Client: The target is the Fe2OG dioxygenase domain of the alpha-ketoglutarate dependent kainoid synthase from Pseudo-nitzschia multiseries.

Target sequence: TINSKKMFFTNRIYPQAEPSDEEEITHRLVPHLDTSFITLANQVPADNGFQGLFVETGDGKKVKVPGIRNSYLVFIGQSLSYLTKNYLPSALHGVDKPPSDLFEGSERSSLITFYEP

Starting minibinder: MSRIILLPIIFDEDTVILARYLDEGGRVRVVRKEGVGGVEDIPDVLERVEDDPEASVAAHLRAIAMYLLAGDEDDLERAEETLEELLELVDELQ

Predicted complex (target, then binder):
């Protein structure tokens, strides 16, 4: 049934230096859906308390996802959403740009693993 | 009325929380707290929650994650088997 039970990336997501056109940058990671079955994310919270990770709920609300120490997030990918006929919906998610008064110390990272078809 | 349709699921490495998930209103909910453990405890956890469909779905997702993190050849096979069980469970719930 499952064709792809391997191929895992370990990624770290860092805030990058903003491009020269700050007004055009709205997110450190633009909202997206994952194409995986599931995505595992272990978050390393920012030193200054910035929490930029969010998901969008089905009614369009943006909800901050807390950084819980020693925990993993499991995102449902589009592949699993499809196989479950949207019983397990894939959540749109991204990382906000920190407000100016939280830029210093706002670097965060995540260790990401994708379980892909 | 609430169908729990929003993930991510959050679980602690050192303490088993089967799942926390976002509901349609954006609130974090705890599905169930069960047990402690590593991959060797997963079958017992799945058995303990088998009569609670919502907890069972969350526990299968957690189990897949735990097997993937353990990552040896046998664990990856168990992750696939657990995914198949999850698909069967979800199909029955629809």
């Amino acid at each position: 049934t499952i064709n792809s039970k391997k191929m895992f990336f370990t990624n770290r997501i860092y805030p990058q230096a903003e491009p020269s056109d700050e007004e055009e940058i709205t997110h450190r990671l633009v909202p997206h859906l994952d194409t995986s079955f599931i995505t595992l994310a272990n978050q390393v919270p920012a030193d200054n308390g910035f929490q930029g990770l969010f998901v969008e709920t089905g009614d369009g609300k943006k909800v901050k996802v807390p950084g819980i120490r020693n925990s993993y997030l499991v995102f449902i990918g589009q592949s699993l959403s499809y196989l479950t006929k949207n019983y397990l919906p894939s959540a749109l998610h991204g990382v906000d740009k920190p407000p100016s008064d939280l830029f210093e110390g706002s670097e965060r990272s995540s260790l990401i693993t994708f379980y892909e078809p | 009325m609430s169908r729990i349709i929003l993930l991510p699921i959050i679980f602690d490495e050192d303490t088993v929380i089967l799942a926390r998930y976002l509901d349609e209103g954006g609130r974090v909910r705890v599905v169930r707290k069960e047990g402690v453990g590593g991959v060797e405890d997963i079958p017992d956890v799945l058995e303990r929650v088998e009569d609670d469909p919502e907890a069972s779905v969350a526990a299968h997702l957690r189990a897949i994650a735990m097997y993937l993190l353990a990552g040896d050849e046998d664990d990856l096979e168990r992750a696939e088997e657990t995914l198949e069980e999850l698909l069967e469970l979800v199909d029955e719930l629809q």

Consultant: Every structure and change in binding described here is computed, not measured.

Client: The first step changes binder Leu6 to Met, Ala79 to Arg and Leu87 to Ala. What happens?

Consultant: Predicted binding is far weaker. Originally Leu87 rests on target Leu83, while Leu6 and Ala79 only graze target Pro89 and Tyr115. The variant has no reliable placement on the target, so its contacts cannot tell us which substitution is responsible. The starting design remains the baseline.

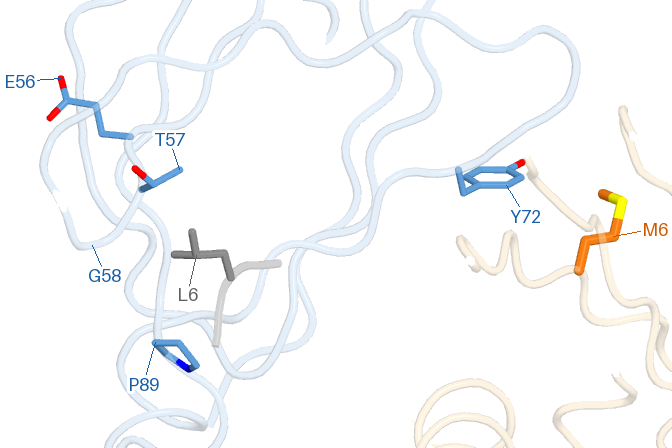
Leu6 to Met, overlaid on the earlier pose near target Thr57 and Pro89, with the old side chain gray, the new one orange and target residues blue. Throughout, dashed lines are the polar contacts of just the one model drawn; only those that persist from model to model count as bonds in the text.

Client: What about Leu86 to Met, in the binder's third helix?

Consultant: Computed binding goes down, so the baseline stays. Methionine settles against target Leu88, which leucine only brushed, and binder Val57 reaches target Tyr87. However, binder Ala65 loses target Leu40. That loss, or the cost of ordering a more flexible side chain, may outweigh the gains.

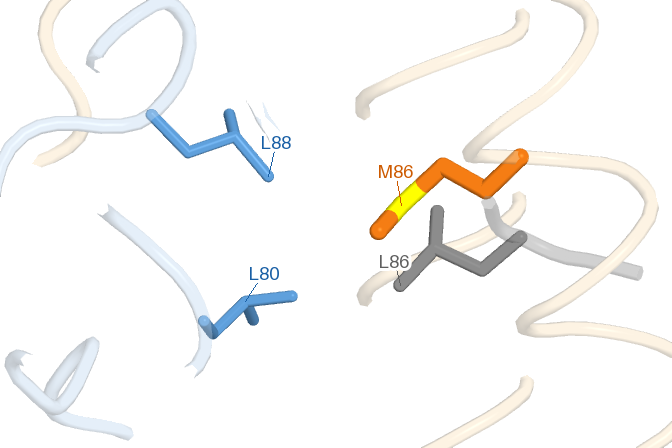
Leu86 to Met beside target Leu80 and Leu88.

Client: And Pro8 to Met, in the first strand?

Consultant: This is expected to enhance affinity, and it becomes the baseline. Proline lay against target Val55, Val65, Leu73 and Phe75. The binder now shifts, putting Met8 on target Ile68 and Leu73. Binder Arg3 gains a hydrogen bond to the backbone of target Asn86 and lies along Tyr87 and Pro89. Proline lacks a backbone NH and fits strands poorly, so replacing it may free the strand to find a better alignment.

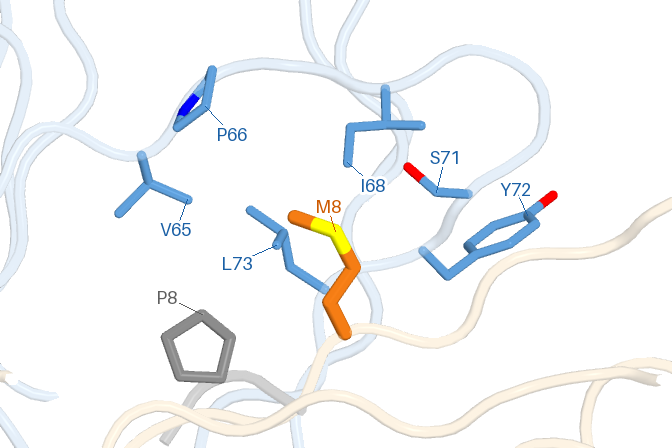
Pro8 to Met near target Ile68 and Leu73, with the old binder overlaid on the new pose.

Client: How does Ile5 to Lys fare in that strand?

Consultant: Predicted binding is weaker, and we keep the isoleucine. It sat against target Thr57 and Ala91, whereas lysine only skims Thr57, Gly58 and Pro89. Binder Arg3 leaves target Tyr87 and Pro89, and binder Ile9 pairs with the backbone of target Val74, as in the starting design. The strand appears to slip back, suggesting that a branched hydrophobic residue here helps hold the newer alignment.

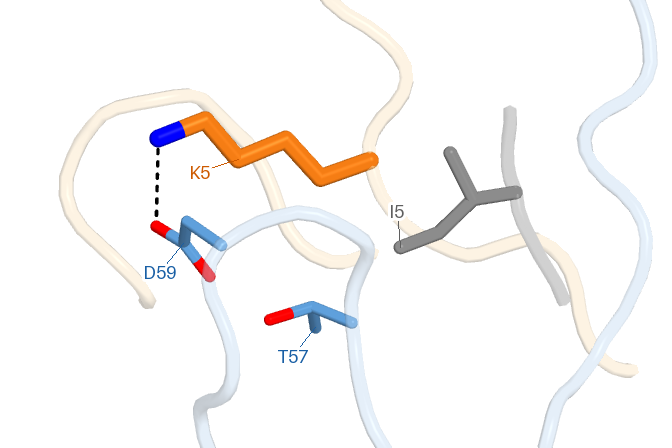
Ile5 to Lys near target Thr57 and Asp59, with the old binder overlaid on the new pose.

Client: Next come Arg3 to Ile and Glu80 to Leu, together.

Consultant: Computed binding drops sharply, and neither is kept. Ile3 cannot make arginine's side-chain hydrogen bond, and has no lasting contact with the target. In the third helix, binder Leu80 meets target Met7, where glutamate only grazed Ile2 and Tyr115. The pose moves, and binder Ile5 and Leu6 lose contacts. Losing the arginine anchor is a plausible cause, but the two effects cannot be separated.

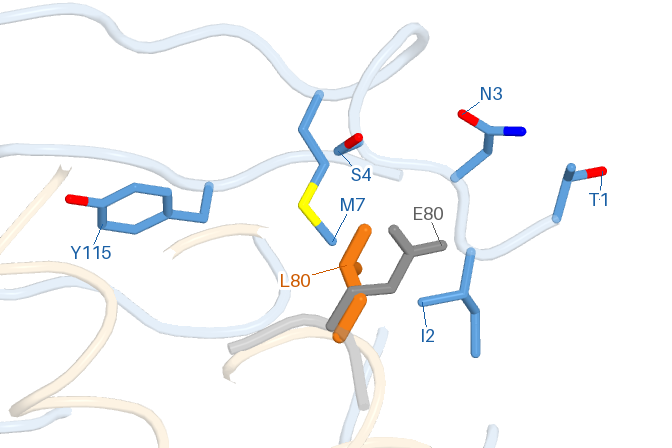
Glu80 to Leu near target Ile2, Met7 and Tyr115.

Client: What follows from Ile10 to Leu with Lys33 to Asp?

Consultant: Predicted binding is stronger, and both enter the baseline. At the first strand's far end, Leu10 rests on target Ser71, where isoleucine only brushed Asn70 and Ser71. Binder position 33, in the third strand, makes no persistent target contact either way. A closer fit or the charge reversal could be responsible.

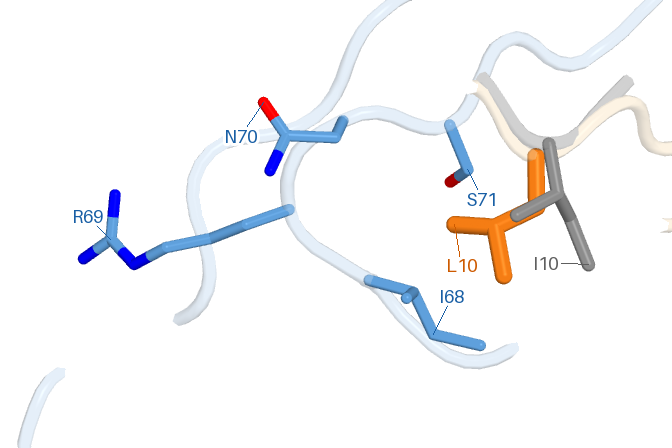
Ile10 to Leu beside target Asn70 and Ser71.

Client: Suppose we change both Ile9 and Val90 to Trp.

Consultant: The pair is expected to reduce affinity greatly, and is discarded. Trp9 loses isoleucine's backbone hydrogen bond with target Tyr72, while binder Met8 and Leu10 leave target Ile68 and Ser71. In the third helix, Trp90 keeps valine's contacts with target Thr84 and Tyr87, adds Lys85 and hydrogen-bonds to the Thr84 backbone, but binder Gln94 loses its own bond there. The large rings may displace useful interactions, particularly along the strand.

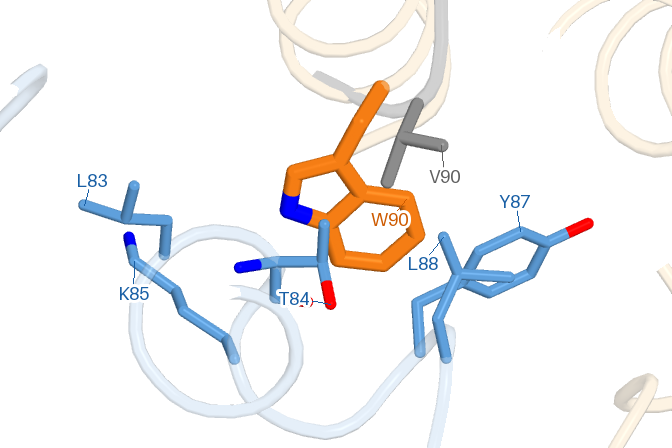
Val90 to Trp near target Thr84, Lys85 and Tyr87.

Client: What does Leu69 to Tyr do in the second helix?

Consultant: Computed binding is essentially unchanged, so the baseline stands. Leucine touches target Leu40 and Tyr72. Tyrosine keeps only Tyr72, which binder Ile9 now also leans on. The ring seems to be accommodated without offering any advantage.

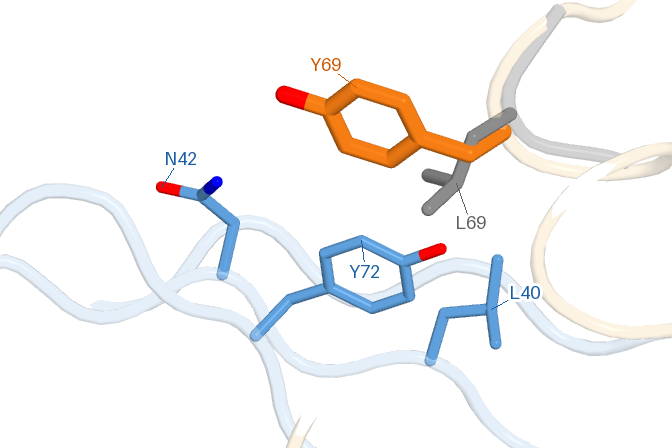
Leu69 to Tyr near target Leu40 and Tyr72.

Client: And Leu69 to Phe, combined with Leu7 to Glu?

Consultant: Predicted binding stays about level, and neither is adopted. Phe69 likewise keeps target Tyr72 and loses Leu40. Glu7 preserves leucine's contact and backbone hydrogen bond with target Val74, which makes sense because strand pairing uses main-chain atoms. Elsewhere, binder Ile5 gains target Val55 while binder Phe11 loses its backbone bond to target Asn70, among other exchanges that may cancel.

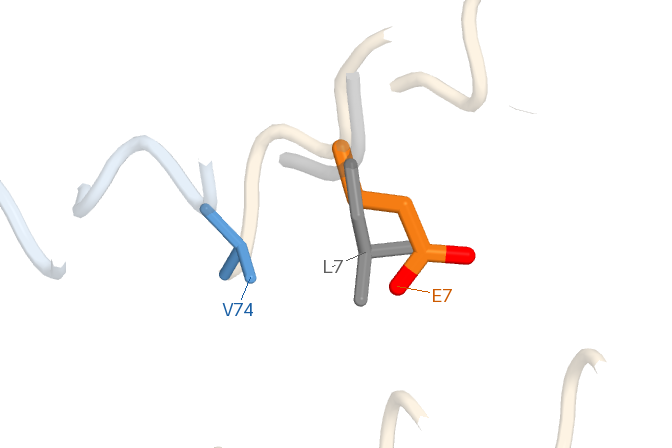
Leu7 to Glu beside target Val74.

Client: Now take Leu61 to Val, Leu87 to Gln and Leu93 to Phe.

Consultant: Computed binding falls, leaving the baseline as it is. In the second helix, the shorter Val61 only just reaches target Leu88, on which leucine rested. In the third, Gln87 still meets target Leu83, but brings a polar group to a hydrophobic partner, and Phe93 largely loses leucine's contact with target Tyr87. Any of these could contribute.

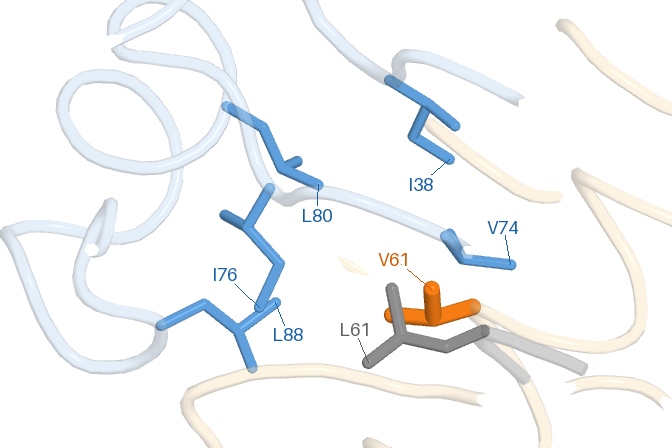
Leu61 to Val near target Ile38, Val74 and Leu88.

Client: How about Asp91 to Asn, also in the third helix?

Consultant: No real change in affinity is predicted, so aspartate stays. Neither side chain holds a contact with the target, and a few contacts elsewhere are merely traded. The charge here seems to matter little.

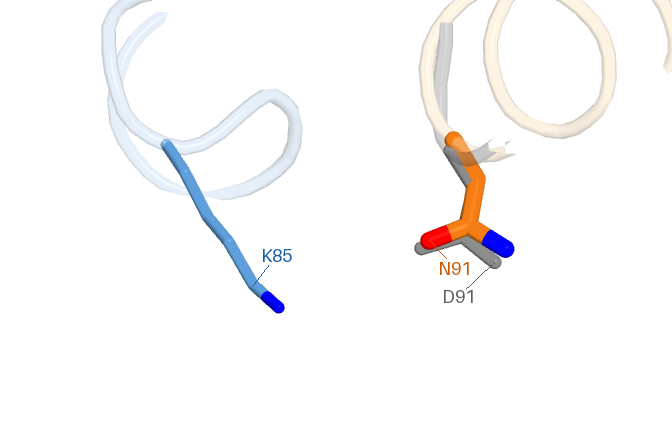
Asp91 to Asn near target Lys85.

Client: The next step combines Leu10 to Ile, Ala19 to Asp and Arg27 to Glu.

Consultant: Predicted binding is stronger, and all three join the baseline. In the third strand, Arg27 had no stable target partner, but Glu27 forms a salt bridge with target Lys61. The restored Ile10 keeps target Ser71 and adds Ile68. Position 19, in the second strand, stays out of contact. Putting a negative charge opposite lysine is an appealing explanation, though this step does not isolate it.

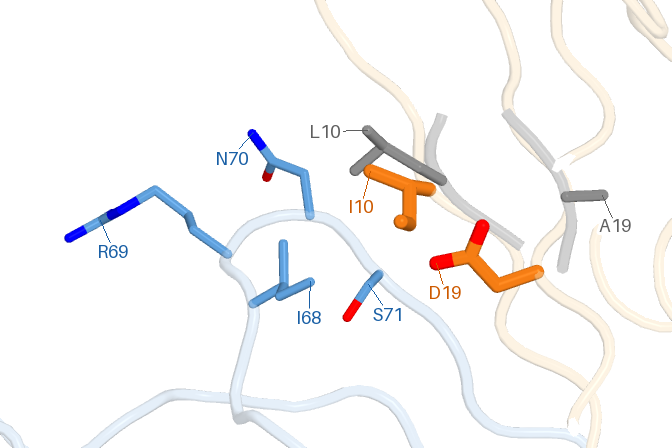
Leu10 to Ile and Ala19 to Asp, with target Ile68, Arg69, Asn70 and Ser71.

Client: What comes of Ala65 to Leu with Glu73 to Leu?

Consultant: These are expected to reduce affinity, and are not carried forward. In the second helix, Leu65 presses against target Ile38, Leu40 and Val74, where alanine made only glancing contact. Binder position 73, in the third helix, remains clear of the target, and binder Leu76 loses target Met7. The contacts do not clearly explain the decline, though crowding or removing a negative charge might.

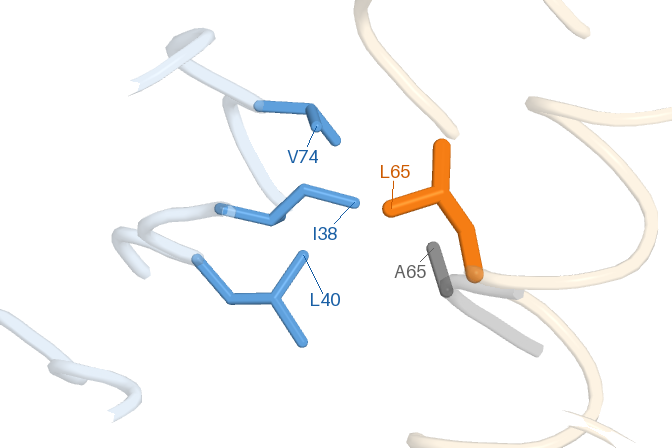
Ala65 to Leu near target Ile38, Leu40 and Val74.

Client: And Ile9 to Gln on its own?

Consultant: Computed binding goes down, so isoleucine stays. Glutamine retains the backbone hydrogen bond with target Tyr72 but loses the side-chain contact with Val74. Together with the earlier tryptophan variant, this suggests that the position suits a compact, strand-favoring hydrophobic residue.

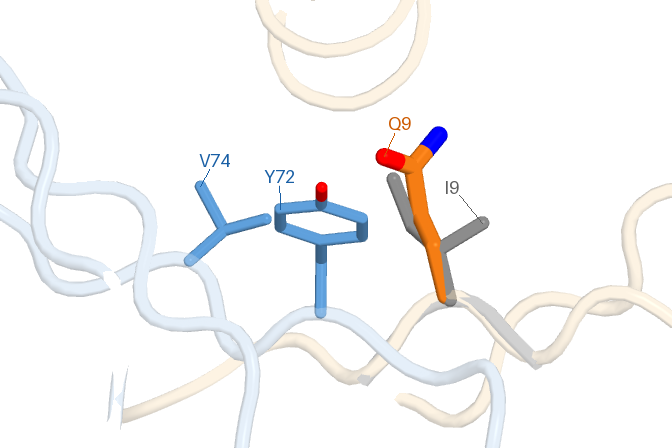
Ile9 to Gln beside target Tyr72 and Val74.

Client: What if Ile5 goes to Met and Leu6 to Arg?

Consultant: Predicted binding is much weaker, and the baseline holds. Met5 gives up target Val55 and only brushes Pro89. Leu6 occupied the hydrophobic patch of target Val65, Leu73 and Phe75, whereas Arg6 lies against Thr57. Binder Leu7 also loses its backbone pairing with target Val74. A charged side chain probably cannot settle in that patch, although the methionine may share the blame.

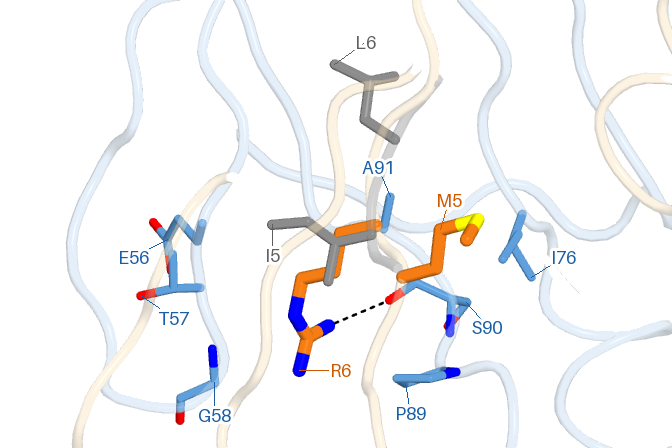
Leu6 to Arg and Ile5 to Met near target Thr57, Ile76 and Pro89.

Client: How does Leu6 to Gly do alongside Glu80 to Asp?

Consultant: A reduction in affinity is expected, so neither is retained. With no side chain, Gly6 vacates the same patch, and binder Met8 loses target Pro66 and Ile68. Asp80 trades glutamate's salt bridge with target Lys5 for one with Lys6, and hydrogen-bonds to Tyr115. Since a charge pairing survives, the emptied patch is the likelier cause.

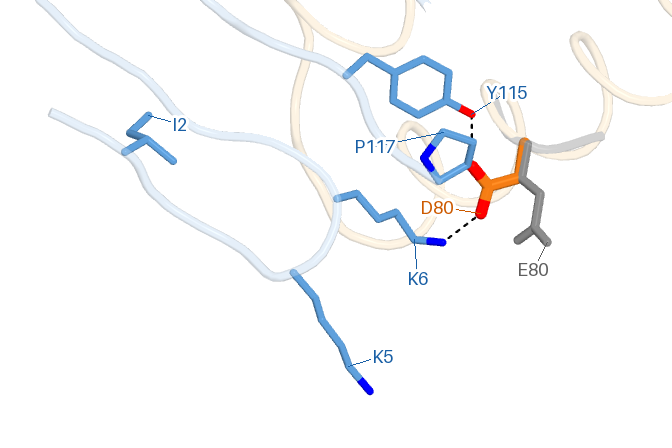
Glu80 to Asp near target Lys5, Lys6 and Tyr115.

Client: And binder Leu83 to Ala, in the third helix?

Consultant: Computed binding hardly moves, and the baseline is unchanged. Alanine still touches target Phe37 and Pro117, and binder Leu87 now reaches Phe37 too. Neighboring residues may make up for the smaller side chain.

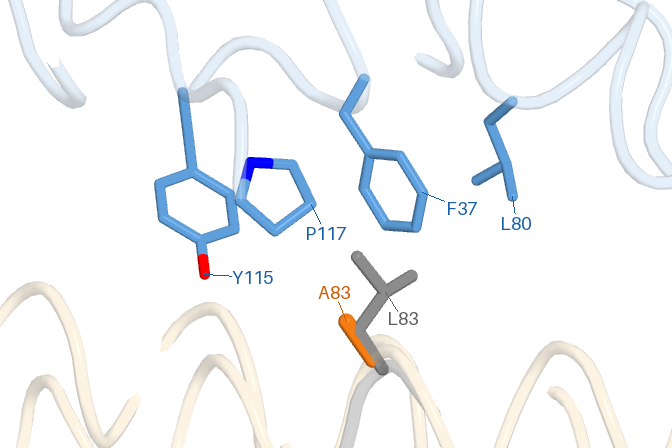
Binder Leu83 to Ala near target Phe37 and Pro117.

Client: Which design is best overall?

Consultant: The one carrying Pro8 to Met, Ala19 to Asp, Arg27 to Glu and Lys33 to Asp, with Ile10 restored. Its predicted binding is far stronger than the starting design's, and its interface is modelled with confidence.

Final sequence: MSRIILLMIIFDEDTVILDRYLDEGGEVRVVRDEGVGGVEDIPDVLERVEDDPEASVAAHLRAIAMYLLAGDEDDLERAEETLEELLELVDELQ

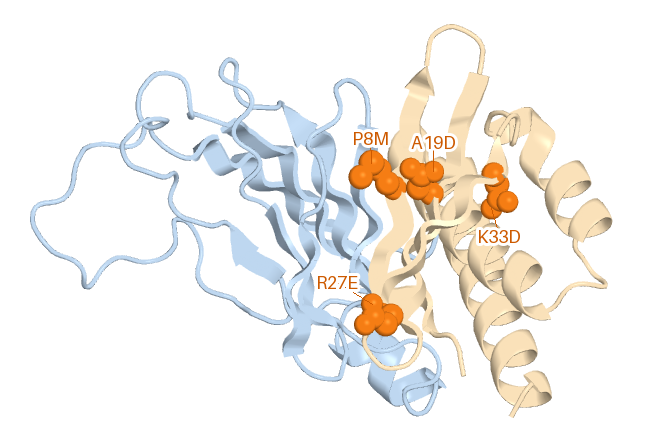
The whole final complex, with the target pale blue, the binder pale orange and side chains that differ from the start as orange spheres.

Client: So what does this target want from a binder?

Consultant: The predictions favor a strand whose positions 7, 9 and 11 pair with the backbone of target Val74, Tyr72 and Asn70. Hydrophobic side chains support it: binder Ile5 on target Val55, Leu6 in the Val65, Leu73 and Phe75 patch, Met8 by Ile68 and Leu73, and Ile9 on Val74.

From the helices, they favor leucines at binder positions 61, 68, 87 and 93, covering target Leu88, Leu40, Leu83 and Tyr87 respectively. The preferred design also has polar anchors: binder Arg3 and Gln94 bond to the backbone of target Asn86 and Thr84, and binder Glu27 and Glu80 pair with target Lys61 and Lys5. Binder positions 69, 83 and 91 appear tolerant.

The predictions argue against proline at binder position 8, lysine at 5, glutamine at 9 and methionine at 86. Less certainly, because other substitutions came with them, they discourage arginine or glycine at 6, removing Arg3, and adding bulk at 9, 65 or 90 just to gain contact.